An exposed β-strand edge offers backbone hydrogen bonds to any partner that can line up with it, but the side chains must also suit the surroundings. On this target, a BON domain-containing protein from a Spirochaetaceae bacterium, that meant a glutamate-rich helix beside the strand and a hydrophobic tail beyond it.

Target sequence: MARTDYEKMSEQVQKRINEEPGIADPSRISVRTEKAGGLLNRRRVIILEGSISNEAEGERAAEVAQAVLGGSDAVEIENRLVVPLI

Starting minibinder, 75 residues: DRETLRYLIERPDGDIALLTVVREAPNFFFASYKFKKGGITNRFQYAIIADSIEEAVEIIRKHLEKQGVKVLRKL

Folding the sequences together gives this model.
């Protein structure tokens, strides 16, 4: 998959997160793509970073991302979201 | 050489995970754990204000119990 395809995926995921009513402040969530694995098992990972109100919002954001990817098994999703100050 | 405590926890679905609580600053702690669900890897992190690591652990334990996550034992 070409580099611009991964950038487009991240943009589409971000757009859908920004539209998701179950996320209180989507502006605090960023989406990026990261390379993982070695030459024999290279993968792309969609990374969710930033702040959320609770784990359920983080899980919701990842579900939105998974839906955008259309069940593609070539791209992994990873939540690295922080629940601030409890 | 940061002050750290580790616990086994059980999620509501029965999965076992490792909770790590680390002092990042005199009154600031992170508590985090990893789990997989539906092909998604989750590494959630909680930011905690506390006077001691023991207090930080009690805060995260109470929070996780409200979510149905049991803290099983210290490692």

All structures and shifts in binding described here were computed, and none was confirmed by measurement.

The binder began with its fourth strand paired along target residues I77 to I86. Each design was built on the best one so far, which I call the baseline. Changes always refer to binder residues.

## Design 1: F35W

F35W was predicted to be highly beneficial for binding. In the binder's third strand, phenylalanine had only grazed target E55 and E59, and tryptophan just brushed E59, so direct contact did not explain the gain. Elsewhere, binder H63 gained a hydrogen bond and packing with target E55, binder Y33 lost its bond to E55, and binder I59 reached target L85. The larger ring may have resettled its neighbours. This became the baseline.

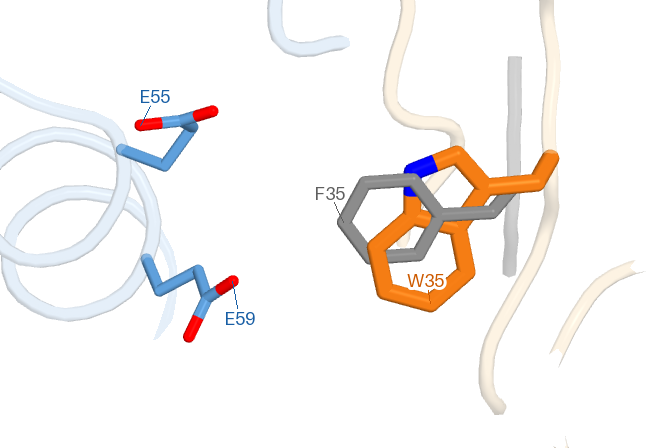
F35W near target E55 and E59, with the old side chain gray, the new one orange and target residues blue. The close-ups each come from a single predicted structure, whose polar contacts are dashed; only those that persist from model to model count as bonds in the text.

## Design 2: Q45E, Y46Q

Q45E with Y46Q brought a large predicted loss in complex formation. In the pairing strand, Q45 had made backbone bonds to target L81 and V83, while Y46 had hydrogen-bonded to target E55 and lain against V83 and L85. The variant could not be placed reliably. Losing the ring was a plausible cause, though the new charge could also have mattered.

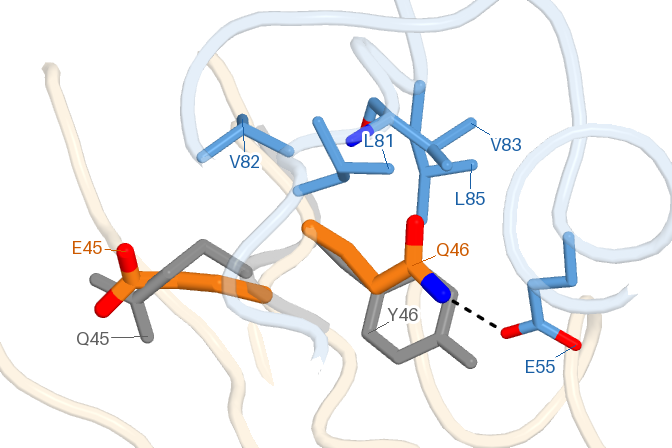
Y46Q and Q45E with target E55, L81, V82, V83 and L85.

## Design 3: K36E, F44Y, Q67R

Given K36E, F44Y and Q67R, the variant was expected to surpass the baseline. In the binder's helix, R67 turned a hydrogen bond with target E55 into a salt bridge, a natural fit for an acidic surface. Y44 kept the ring against target E55 and E59 and added a hydrogen bond to E59, but gave up contacts including I52 and L81. Position 36 had no lasting target contact either way. The credit could not be divided, and all three were carried forward.

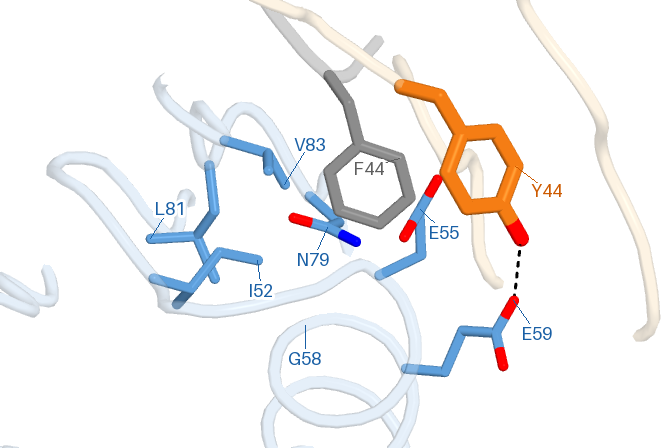
F44Y among target I52, E55, G58, E59, N79, L81 and V83.

## Design 4: Y44L, Q45E, A47L

The variant with Y44L, Q45E and A47L was predicted to bind far worse. L44 touched target E55, N79 and L81 but left E59. E45 kept backbone pairing while losing glutamine's bond to the target R80 backbone and its contact with V82. L47 made the same backbone bonds as alanine. Strand pairing alone was apparently not enough, and the baseline stayed.

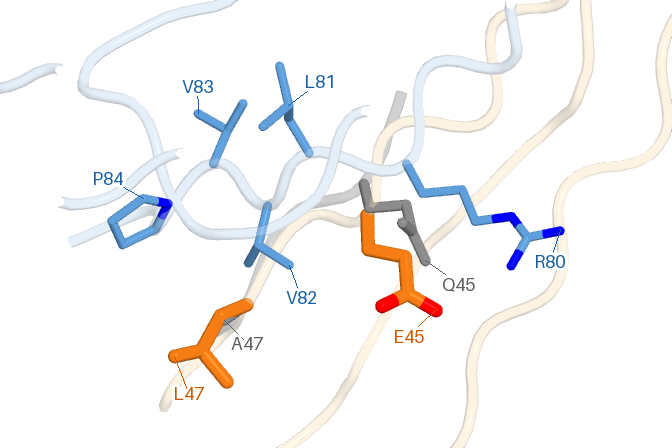
A47L and Q45E beside target R80 to P84.

## Design 5: I40F, Y46R, R67Y

Together, I40F, Y46R and R67Y were strongly detrimental to modelled binding. I40 had nestled among target A62, Q66 and I77, while Y46 and R67 had both engaged target E55. No trustworthy arrangement emerged for the variant. Arginine at 46 might seem suited to a nearby glutamate, but with both ends of the interface altered, its own effect was unreadable.

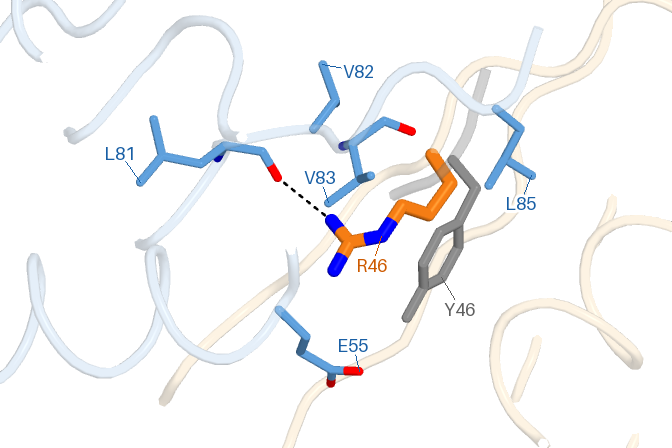
Y46R with target E55, L81, V82, V83 and L85.

## Design 6: A47M, I49M, R67Y

A47M, I49M and R67Y led to a steep predicted drop in binding. M47 added contact with target V82, but M49 lost isoleucine's hold on target I86 and only skimmed L85. Y67 lay against target E55 and hydrogen-bonded to it, without the charge pairing. Losses at the tail and the helix may have outweighed the new contact, and the changes were dropped.

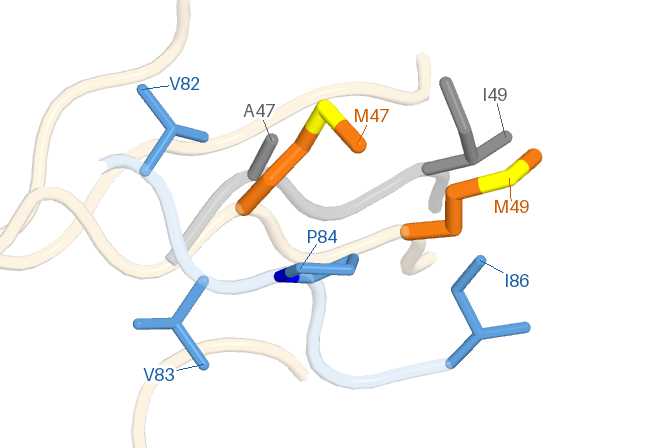
A47M and I49M near target V82, V83, P84 and I86.

## Design 7: E36K, Y44A

With E36K and Y44A, the variant was expected to fall far short of the baseline. Position 36 again made no stable contact, whereas alanine at 44 lost tyrosine's interactions with target E55 and E59. Removing the ring was the likelier cause, although an indirect effect of the charge reversal remained possible.

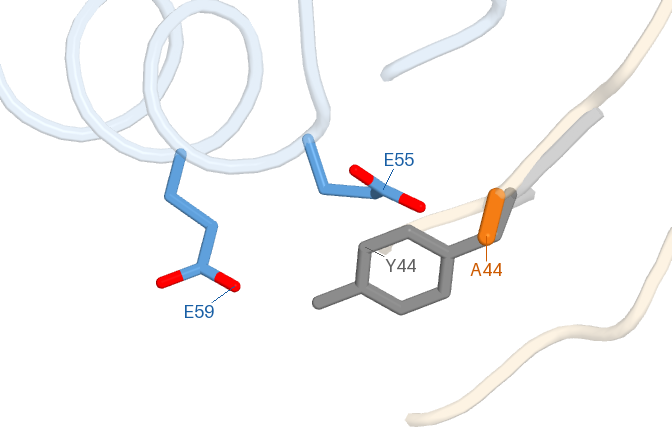
Y44A facing target E55 and E59.

## Design 8: R43E, R67N

The predicted verdict on R43E with R67N was detrimental. R43 had lain along target E78 and formed a salt bridge with it, despite the nearby positive R80. E43 kept only the backbone pairing with target N79. N67 reduced the salt bridge with target E55 to a hydrogen bond. Both changes made the binder more negative opposite acidic residues, which may explain the setback.

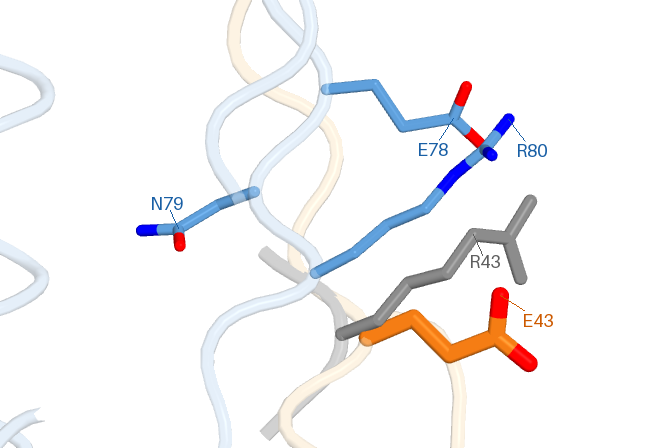
R43E beside target E78, N79 and R80.

## Design 9: Y44K, Q45L, Y46E

For predicted binding, Y44K, Q45L and Y46E were very damaging. K44 formed a salt bridge with target E55, but L45 lost its hydrogen bonds and E46 retained only contact with target L85. The binder shifted, and its A47 lost backbone pairing with target V83 and L85. A new ion pair apparently could not make up for a disrupted strand.

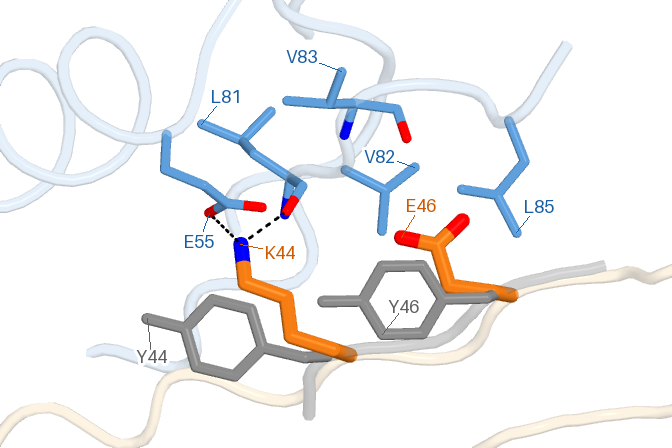
Y46E and Y44K near target E55, L81, V82, V83 and L85, with the old binder overlaid on the new pose.

## Design 10: Q45N, I48K

Q45N with I48K meant a large loss in the computed interaction. N45 preserved glutamine's contacts and added a bond to the target L81 backbone. K48 still touched target L85 and bonded to the I86 backbone. However, binder I49 and I59 lost contact with target I86 and L85, respectively. Lysine may have unsettled this hydrophobic cluster, though the contacts gave no firm explanation.

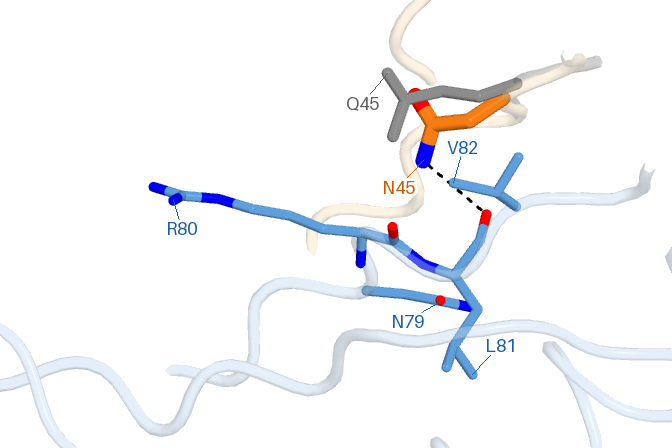
Q45N alongside target N79 to V82.

## Design 11: N42S, A47V

Given N42S and A47V, binding was expected to be much weaker than the baseline's. N42 had hydrogen-bonded to target N79, and A47 had paired with the backbone of target V83 and L85. The resulting pose was too uncertain to interpret. Serine may have been too short to reach N79, or branched valine may have fitted poorly.

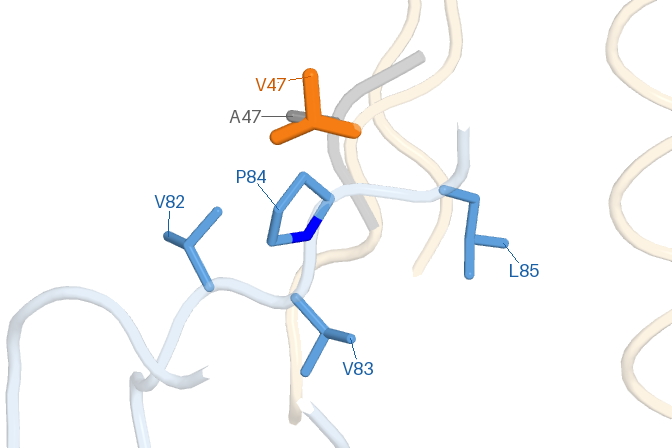
A47V next to target V82 to L85.

## Design 12: I40V, R43H

The I40V and R43H variant came out worse in predicted binding. V40 reached the same target residues as isoleucine, A62, Q66 and I77, with less hydrophobic bulk. H43 kept the backbone pairing but lost both packing and the salt bridge with target E78. Either reduction could have contributed, and neither change was kept.

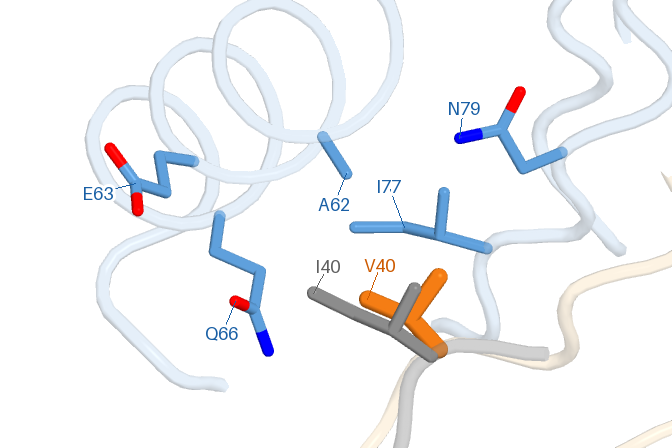
I40V among target A62, E63, Q66, I77 and N79.

## Design 13: N42F, Y44A

N42F and Y44A were predicted to harm binding severely. F42 traded the hydrogen bond to target N79 for contact with E59, A62 and E63 on the target helix, while A44 scarcely reached E55. Binder G38 and G39 lost their bonds to target Q66 and I77. The bulky new ring may have pried that end loose, but Y44A had already appeared in a large predicted loss.

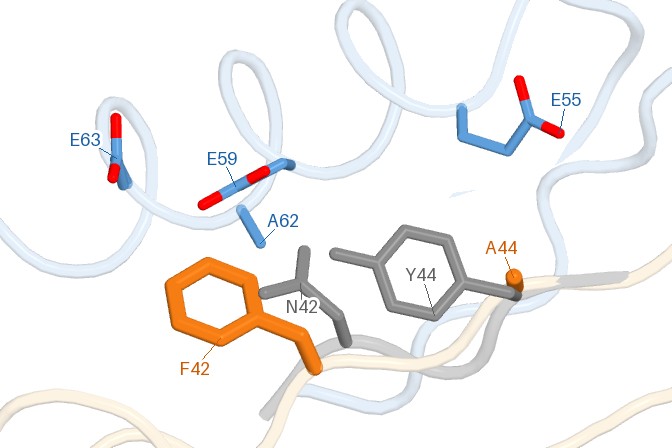
N42F and Y44A near target E55, E59, A62 and E63, with the old binder superimposed on the new pose.

## Design 14: I48L, R67K

I48L with R67K made no real difference to predicted complex formation. L48 still rested against target L85, and K67 retained the salt bridge with target E55. Preserving hydrophobic character at one position and positive charge at the other seemed sufficient. The baseline was left unchanged.

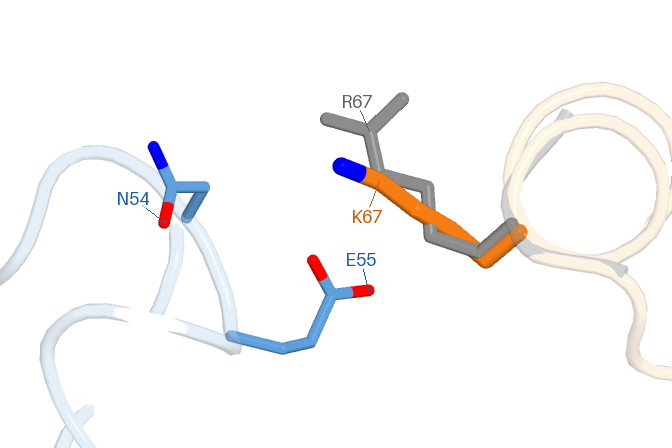
R67K near target N54 and E55.

## Design 15: R43I, A47E

With R43I and A47E, the variant was expected to outperform the baseline. I43 gave up the salt bridge with target E78 but still lay against that residue, and no longer put a positive charge near target R80. Isoleucine also suits β-strands. E47 kept its backbone bonds and added contact with target V82, though methionine had done that too in a design that fared poorly. Neither change was isolated, and both entered the baseline.

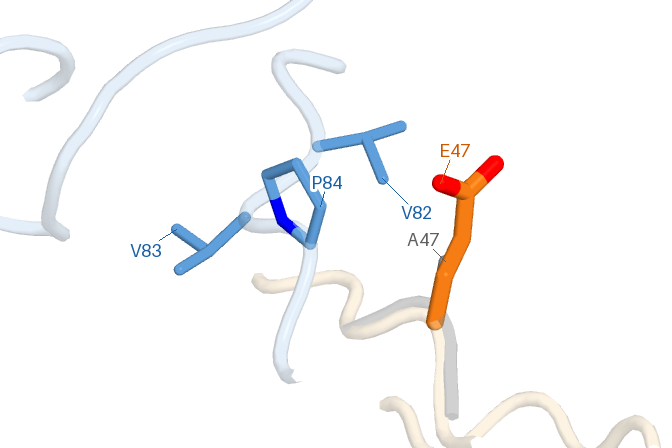
A47E beside target V82, V83 and P84.

## Design 16: Q45T, H63F

The prediction for Q45T with H63F was strongly unfavourable. T45 paired through its backbone but lost the contacts with target R80 and V82. In the binder's helix, F63 touched target I86 instead of E55 and L85, and its ring could not replace histidine's hydrogen bond to E55. Either lost polar contact might have mattered, and the baseline stood.

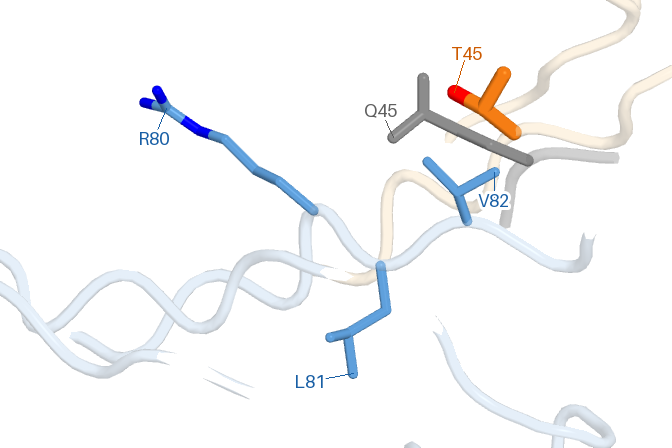
Q45T alongside target R80, L81 and V82.

## Design 17: Y44F

Y44F was predicted to be neutral for binding. Phenylalanine lay against target E55 and E59 as tyrosine had, without the hydrogen bond to E59. This single change suggested that the hydroxyl contributed little here and that the ring was the useful part. Y44 was retained.

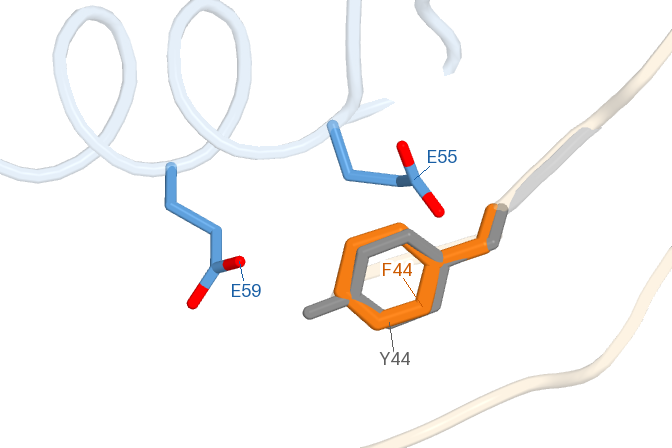
Y44F against target E55 and E59.

## What this target wants

The best overall was design 15, carrying F35W, K36E, R43I, F44Y, A47E and Q67R. It had a confidently modelled interface and was predicted to bind far better than the start.

Final sequence: DRETLRYLIERPDGDIALLTVVREAPNFFFASYKWEKGGITNIYQYEIIADSIEEAVEIIRKHLEKRGVKVLRKL

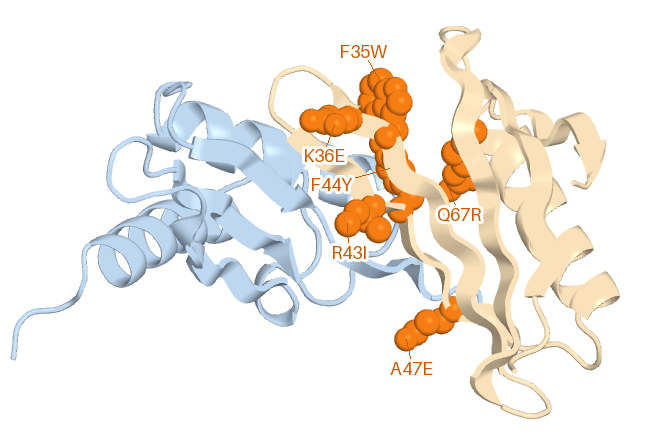
The final complex, with the target pale blue, the binder pale orange and side chains that differ from the start as orange spheres.

The predictions favoured continuous backbone pairing of binder residues 39 to 47 with the target edge from I77 to L85, and tryptophan at 35, the only gain traced to a single change. The other preferences rested mostly on combined changes and were less certain.

Facing the target helix, they favoured an aromatic ring at 44, either tyrosine or phenylalanine, and hydrogen-bonding or positive partners for target E55: binder Y46, H63 and arginine or lysine at 67. Along the strand, the better designs kept I40 for hydrophobic packing and N42 and Q45 for hydrogen bonds. Position 43 did well with isoleucine against target E78, without needing a salt bridge, and 47 accommodated alanine or glutamate. Aliphatic residues at 48 and 49 suited target L85 and I86.

The predictions argued against designs that removed the ring at 44 or 46, replaced N42 or Q45, lost the positive charge at 67, or put lysine at 48. Extra hydrogen bonds or salt bridges did not rescue predicted binding when the surrounding packing was lost.